Researcher: The target is an SRPBCC family protein from Bacteroidota: MGARSTETGQVTNTTDREIVTTRIIEAQRELVWKAFTDPKALAQWYGPNGFKLTTKVFEFEEGGDWIFVMHSPDGRDYPNWVQFRTITRPARIMHDHGADEGEVMFRAEITFDDLGDRTRVTLRSVFSTKEALEVVVREHGAVEGAKQTLARLDEYLKQIRNNG

The starting binder is an antibody Fv, numbered sequentially along each chain: VH: EVKLQESGGGLVQPGGSLKLSCATSGFAFDFYYMYWVRQTPEKRLEWVAYITDEEYSPYYPDTVKGRFTISRDNAKNTLYLQMSRLKSEDTAMYYCARGMMGRGMAYWGQGTTVTVSS VL: DIVLTQSPSSLSASLGDTITITCHASQNVGKSLSWYQQKPGNIPKLLIYKASYLFTGVPSRFSGSGSGTGFTLTISSLQPEDIATYYCQQQYKNTVTFGGGTKLEIK

Here is the predicted structure of the unmutated complex.
């Protein structure tokens, strides 16, 4: 089965306030890891279709911050603040994510399963409340956005292979 | 709105026990470390205990280790401090606080007073 | 345990001054150092965390700097509402300690 039950770990009963998205990425795990940990790479692939990002702070270490703005295709800006909690290279990143400091909208766990020349990436997002999840699903298309984000990662890594 | 409300303070004799509670609302309690911090009559701030979010790992300074027990009930969004073998130097205002390692404590309750006096 | 030593213990300054308060840690705490303001009769209020991050809603005339063992809180353009006691606090690993406080008065 996909990575949900075996790869997301076990947390206290959060199934009513989480989104889990999995994709097999056509790249070795080390290359996939690098794409998540390099702000220049993140600027090229991270986010739903049509979004771009600008990073203000990127401190990839436990206790570090990633502070950035997502620029939507319609010209709106969305501030983002990530706080890295656990980093187990090259297999797992756990971080808190919100718009502003100190207020966690969701907790994200990213896992990277080694499939040889490919990698299974799982994004698990646990929202602060069920209501918060419902808002982002209904009003912002969070499930489709997460799928698009992983599709963009896959395409980015294919382009890197072709260029060099 | 983030809310923290302490209760259970009072007057107790040396050697006695008290259990403090901190009821919380307005945030995902299981996403945060929770702290007890006290302020002495001399206005010194002293950390008393903290407990981690997922592992429920408690930490204490030597001054209270073995006498105080921090616990959390994530289903009730409530933090506890069981205090035993109280001494006069435990007299203080006891605050609960929400924080995260290395990021300070941004939200504090109003405190509950513990007075240890014969 | 990690001891935090604040200097000075008290300070008197004029409106409009720039003042500094220092906090020395007995061991390297990286950037895991926070500053709090406590006005008389009030609970402590977070000003700065991770040595230099200004907490939301705190005026920009407050700033923090340092890493390792030496840290500084700077208040520029001192205002009447800045009358308070200021505390530093570390949580580098499993322990939390506070400095002894610095009482600021306006003359």
């Amino acid at each position: 089965m996909g990575a949900r039950s075996t790869e997301t770990g076990q947390v206290t009963n959060t199934t009513d306030r989480e989104i889990v998205t999995t994709r097999i990425i056509e790249a070795q795990r080390e290359l996939v890891w690098k794409a998540f940990t390099d702000p220049k790479a993140l600027a090229q692939w991270y986010g739903p279709n049509g979004f771009k990002l600008t990073t203000k702070v990127f401190e990839f270490e436990e206790g570090g911050d990633w502070i950035f703005v997502m620029h939507s295709p319609d010209g709106r800006d969305y501030p983002n603040w990530v706080q890295f909690r656990t980093i187990t290279r090259p297999a797992r990143i756990m971080h808190d994510h919100g718009a502003d400091e100190g207020e966690v909208m969701f907790r994200a766990e990213i896992t990277f399963d080694d499939l040889g020349d490919r990698t299974r990436v799982t994004l698990r997002s646990v929202f602060s409340t069920k209501e918060a999840l419902e808002v982002v699903v209904r009003e912002h298309g969070a499930v489709e956005g997460a799928k698009q984000t992983l599709a963009r990662l896959d395409e980015y890594l294919k382009q890197i292979r072709n260029n060099g | 709105e983030v809310k923290l409300q302490e209760s259970g303070g009072g007057l107790v004799q040396p050697g006695g026990s008290l259990k403090l509670s901190c009821a919380t609302s307005g945030f995902a309690f299981d996403f945060y470390y929770m702290y007890w911090v006290r302020q002495t009559p001399e206005k010194r701030l002293e950390w008393v205990a903290y407990i981690t979010d997922e592992e429920y790992s408690p930490y204490y300074p030597d001054t209270v280790k073995g006498r105080f027990t921090i616990s959390r009930d994530n289903a009730k969004n409530t933090l506890y401090l069981q205090m035993s073998r109280l001494k006069s130097e435990d007299t203080a205002m006891y605050y609960c606080a929400r924080g995260m390692m290395g990021r300070g404590m941004a939200y504090w309750g109003q405190g509950t007073t513990v007075t240890v006096s014969s | 345990d990690i001891v935090l030593t604040q200097s000075p213990s008290s300070l008197s300054a004029s409106l409009g001054d720039t003042i500094t308060i220092t906090c020395h840690a007995s061991q390297n705490v990286g950037k895991s150092l926070s500053w709090y303001q406590q006005k008389p009769g009030n609970i402590p209020k977070l000003l700065i965390y991770k040595a230099s991050y200004l907490f939301t809603g705190v005026p920009s005339r407050f700033s923090g700097s340092g890493s390792g063992t030496g840290f500084t809180l700077t208040i520029s353009s001192l205002q009447p509402e800045d009358i308070a006691t200021y505390y530093c606090q570390q949580q580098y690993k499993n322990t939390v300690t506070f400095g002894g406080g610095t009482k600021l008065e306006i003359k």

Where does it sit?

Modeller: Across several strands and their neighbouring loops. Acidic VH residues meet target R17, R85 and R107, while basic residues from both chains meet target E59, D65 and E103. CDR-H1 aromatics cover target V104. These structures and all binding effects are computed, so they are plausible estimates rather than measurements.

Researcher: VH F31 lies against target V104, R107 and V126 to S128, and VH Y32 hydrogen-bonds to the target V104 backbone. Would VH F31M with Y32Q be a gain or a loss?

Modeller: A large predicted loss. Methionine keeps most contacts, but glutamine makes no steady ones, and VH R98 loses its salt bridge to target E103. The tyrosine may brace that target loop, though neither mutation is isolated.

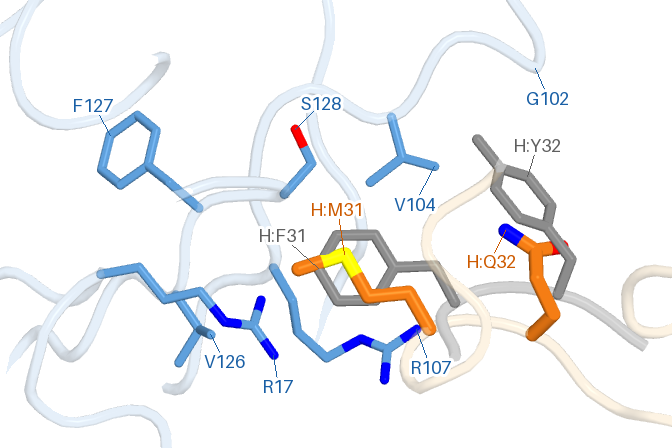
VH F31M and Y32Q, old side chains gray and new ones orange, with target residues including V104, R107 and S128 in blue. In every panel, a dashed line is a polar contact in that particular model; the text goes by what most predictions agree on, which may be fewer bonds.

Researcher: VL Y53 in CDR-L2 only grazes the target around E59. Does VL Y53E with VH Y32N bind more tightly than the running best?

Modeller: No, far less tightly in the prediction. Neither new residue holds a contact, and the bridge to target E103 goes again. A small amide probably cannot replace the reach and packing of VH Y32.

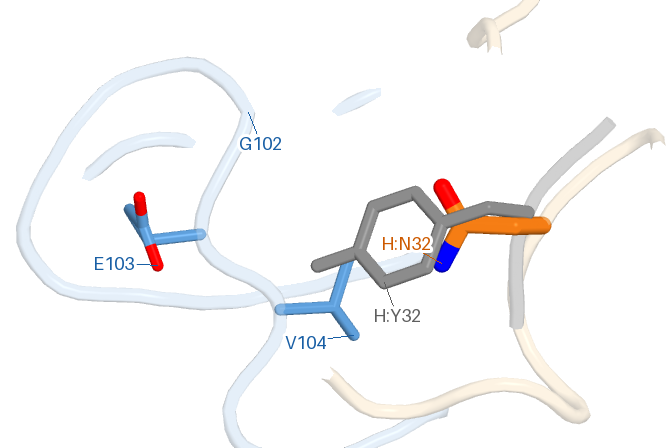
VH Y32N with target G102, E103 and V104.

Researcher: VH D30 pairs with target R17, and VH R98 in CDR-H3 holds target E103 and the G102 backbone. Should we expect improvement from VH D30Y with R98Q?

Modeller: No, expect a steep decline. No reliable binding pose emerges. Removing both charged partners is a plausible cause.

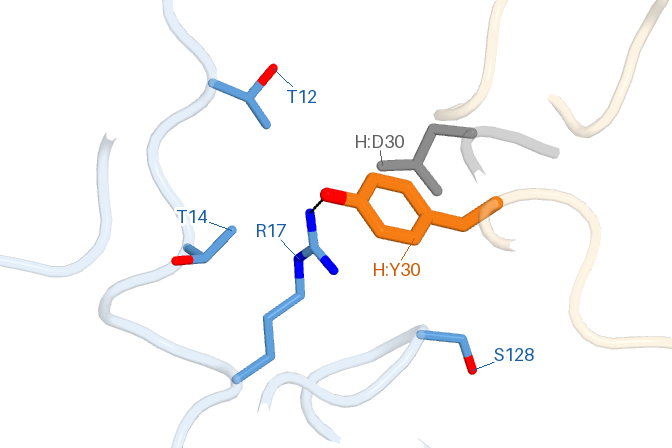
VH D30Y with target T12, T14, R17 and S128.

Researcher: VL F55 in CDR-L2 brushes target E101. Is VL F55W a gain or a loss?

Modeller: Neither, as modelled. Tryptophan also just brushes it, so the larger ring seems to add little.

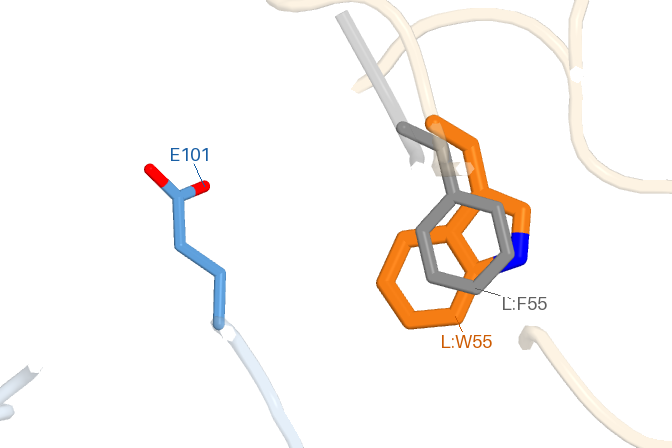
VL F55W with target E101.

Researcher: Framework residue VL Y49 hydrogen-bonds to target E101. Does VL Y49N tighten binding alongside VH F31D, which removes the ring beside target V104?

Modeller: No, predicted binding is about as tight. The pose shifts, and VH D31 pairs with target R4 and hydrogen-bonds to target S128. That may offset the bonds lost at target E101 and R17.

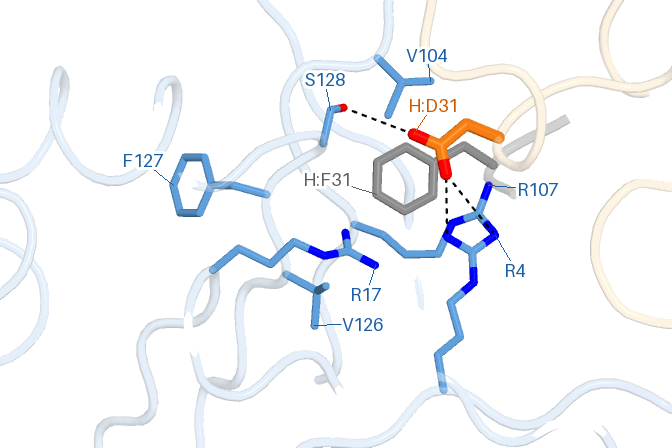
VH F31D with target R4, V104, R107 and S128.

Researcher: VH S57 in CDR-H2 has no stable contact. Should VH S57N improve things, together with VL F55Q beside target E101?

Modeller: No, expect no meaningful change. Neither replacement engages the target, suggesting both positions are peripheral.

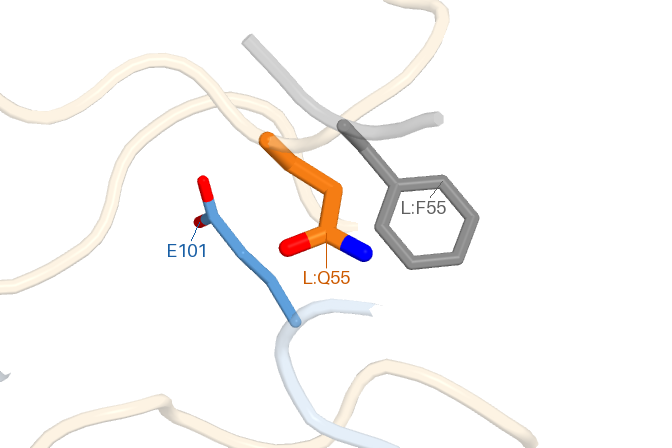
VL F55Q with target E101.

Researcher: VH D53 in CDR-H2 bridges target R85 and R107, and VH F31 also touches the latter. Would VH F31W with D53E be a gain or a loss?

Modeller: A large computed loss, so the start remains the running best. The binder cannot be placed with confidence. Two larger side chains might crowd target R107, but that is conjecture.

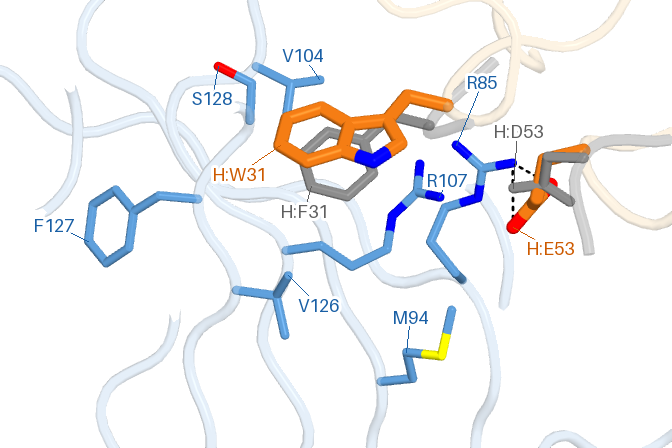
VH F31W and D53E with target R85, V104, R107 and S128.

Researcher: VH G102 in CDR-H3 and VL Q91 in CDR-L3 make no lasting contacts. Does a candidate with VH G102Q and VL Q91S bind more tightly?

Modeller: Yes, it is predicted to, and it becomes the running best. VH Q102 hydrogen-bonds to the target E62 backbone, and VH M101 settles against the same residue. VL S91 stays unengaged. Glutamine's reach into that loop is the likelier explanation, though serine could help indirectly.

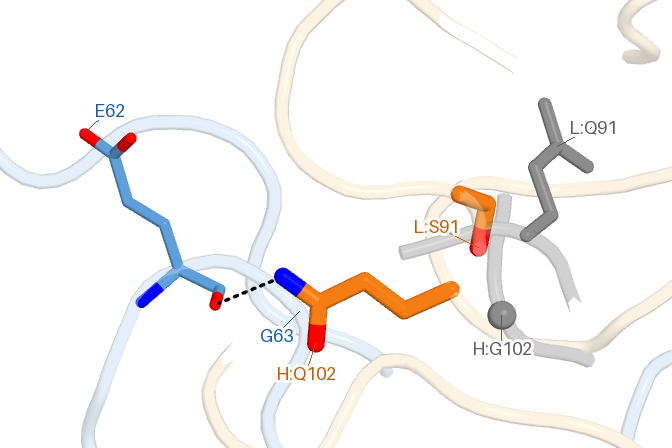
VH G102Q and VL Q91S with target E62 and G63.

Researcher: VH M101 now touches target E62 and G63, and its backbone bonds to target Q83. VH A106, also in CDR-H3, holds no contact. Should we expect VH M101L with A106D to help?

Modeller: No, expect a sharp decline. With no trustworthy pose, contacts cannot explain it. A new charge at the base of CDR-H3 might disturb the loop.

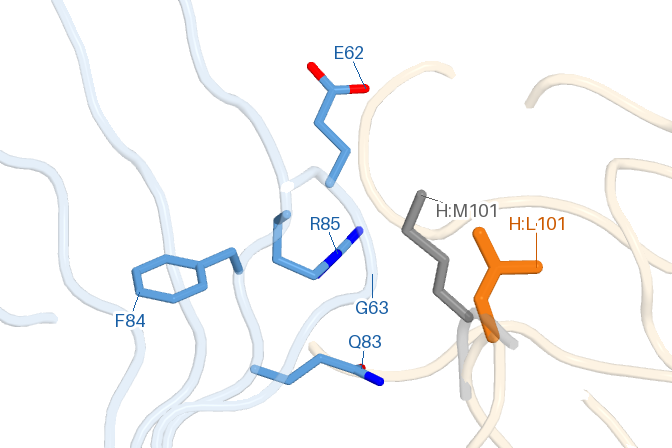
VH M101L with target E62, G63, Q83 and R85.

Researcher: And VH M101L with D30I, which replaces the partner of target R17: gain or loss?

Modeller: A predicted gain, and both carry forward. VH I30 rests against target S128, VH L101 keeps the backbone bond, and VH R103 gains contact with target E101. Packing may serve better here than a salt bridge, which competes with water. This also points to VH A106D as the previous candidate's problem.

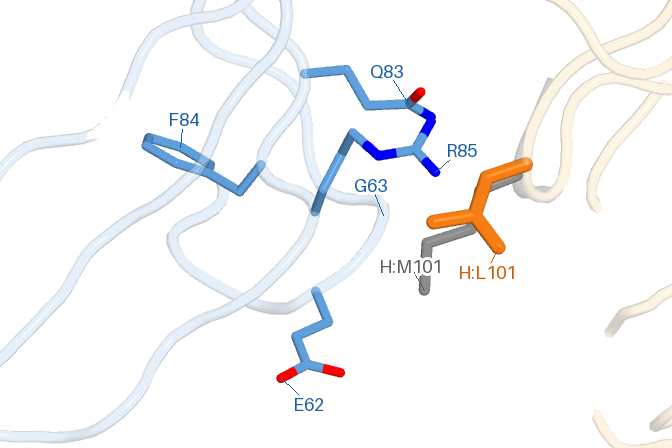
VH M101L with target E62, G63, Q83 and R85.

Researcher: VH R98 still holds target G102 and E103. Does VH R98K bind more tightly than the running best?

Modeller: No, less tightly by prediction. Lysine loses both contacts, and VH Y107 loses its hydrogen bond to target E103. Charge alone seems insufficient: arginine's longer, forked side chain can engage a backbone and a carboxylate together.

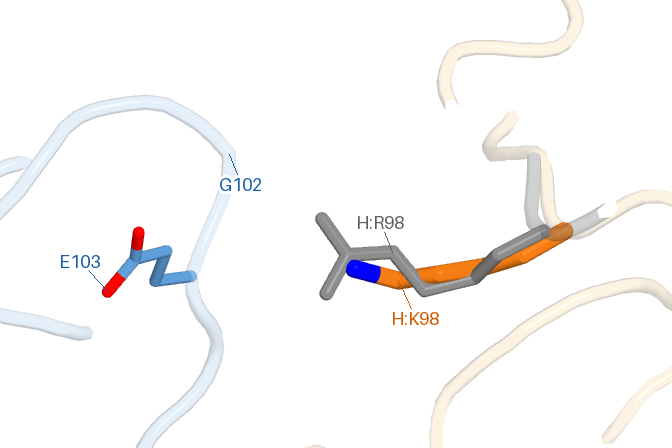
VH R98K with target G102 and E103.

Researcher: VH T52 in CDR-H2 has no settled contact. If we introduce VH T52D, should the binder improve?

Modeller: Yes, improvement is expected, and it joins the running best. The aspartate holds no contact itself, but VH D53 gains a backbone hydrogen bond with target R107, and VH E54 pairs with target R85. It probably adjusts the loop and adds attraction to those arginines, although VH D53 now nears the like-charged target D96.

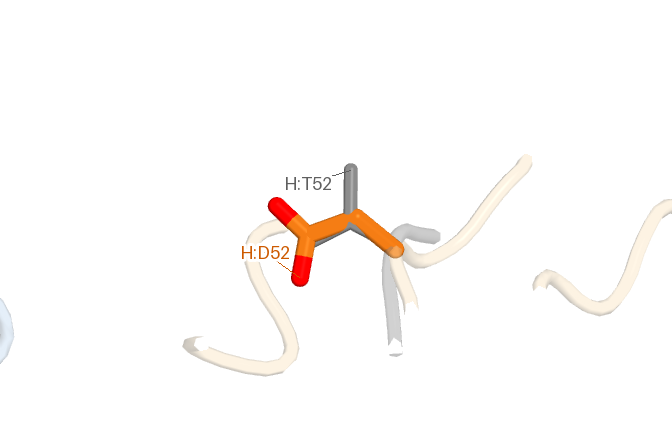
VH T52D, with no target residue close enough to draw.

Researcher: VH I30 touches target S128, and VH D53 bridges those arginines. Would VH I30L with D53E be a gain or a loss?

Modeller: A modelled loss. Leucine keeps the packing and glutamate the bridges, but the backbone bond disappears, as does the pairing of VH E54 with target R85. The longer acid probably fits less well, though leucine may contribute.

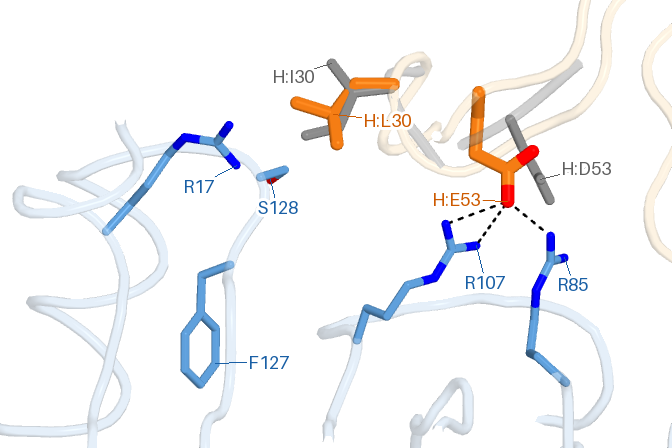
VH D53E and I30L with target R85, R107 and S128.

Researcher: VH L101 contacts target Q83 and R85, and VH I30 remains on target S128. Does reverting both, with VH I30D and L101M, tighten binding?

Modeller: No, predicted binding is far weaker. The bridge to target R17 and packing at target E62 return, while VH D53 loses its backbone bond. The contacts do not readily explain so large a drop.

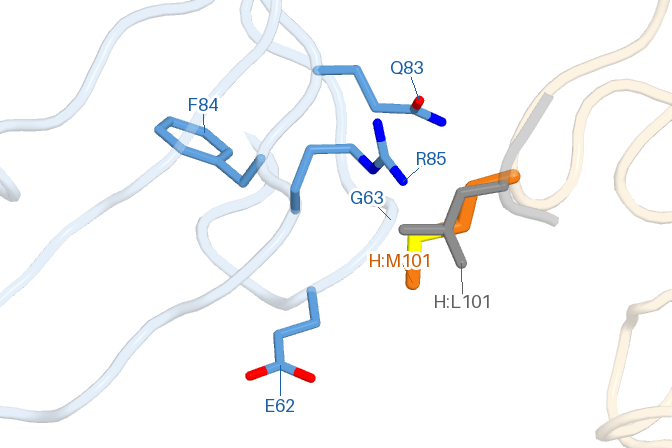
VH L101M with target E62, G63, Q83 and R85.

Researcher: VH A28 in CDR-H1 skims target V104 and S128. Should we expect VH A28F to improve the binder?

Modeller: No, expect little change, and alanine stays. The ring reaches target M105, S128 and A132, but that extra contact apparently brings no net benefit.

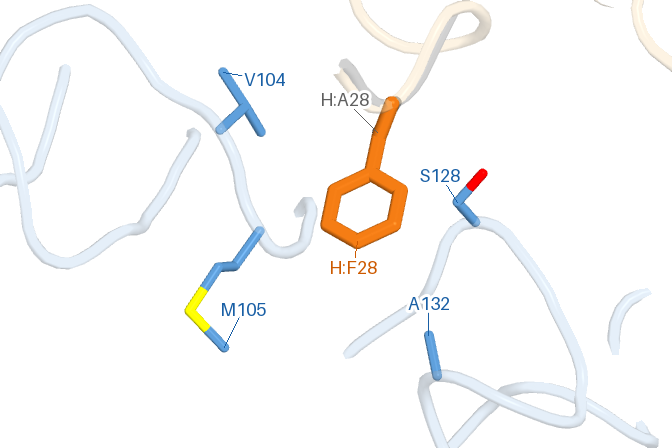
VH A28F with target V104, M105, S128 and A132.

Researcher: Which candidate is best overall?

Modeller: The one carrying VH D30I, T52D, M101L and G102Q with VL Q91S. It is predicted to be far better than the start, with a confidently modelled interface: VH: EVKLQESGGGLVQPGGSLKLSCATSGFAFIFYYMYWVRQTPEKRLEWVAYIDDEEYSPYYPDTVKGRFTISRDNAKNTLYLQMSRLKSEDTAMYYCARGMLQRGMAYWGQGTTVTVSS VL: DIVLTQSPSSLSASLGDTITITCHASQNVGKSLSWYQQKPGNIPKLLIYKASYLFTGVPSRFSGSGSGTGFTLTISSLQPEDIATYYCQQSYKNTVTFGGGTKLEIK

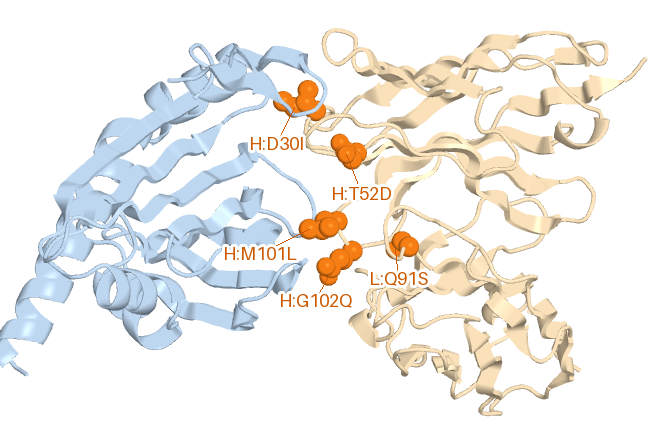
The final complex, target pale blue and binder pale orange, with side chains that differ from the start as orange spheres.

Researcher: What does this target want from a binder?

Modeller: The predictions favor tyrosine at VH 32 and arginine at VH 98 against the target's G102 to V104 loop. They favor an acidic CDR-H2, VH D52, D53 and E54, toward target R85 and R107. They prefer aliphatic VH I30 and L101 as a pair, and a hydrogen-bonding glutamine at VH 102 together with VL S91. VH F31 supplies broad packing, though aspartate is tolerated in a shifted pose, while VH R103 and VL Y49 and Y53 meet the target's acidic residues.

They argue against amides at VH 32 and even lysine at VH 98. Less directly, they disfavor a longer acid at VH 53 and aspartate at VH 106. Extra aromatic bulk at VH 28 or VL 55 brings no predicted gain.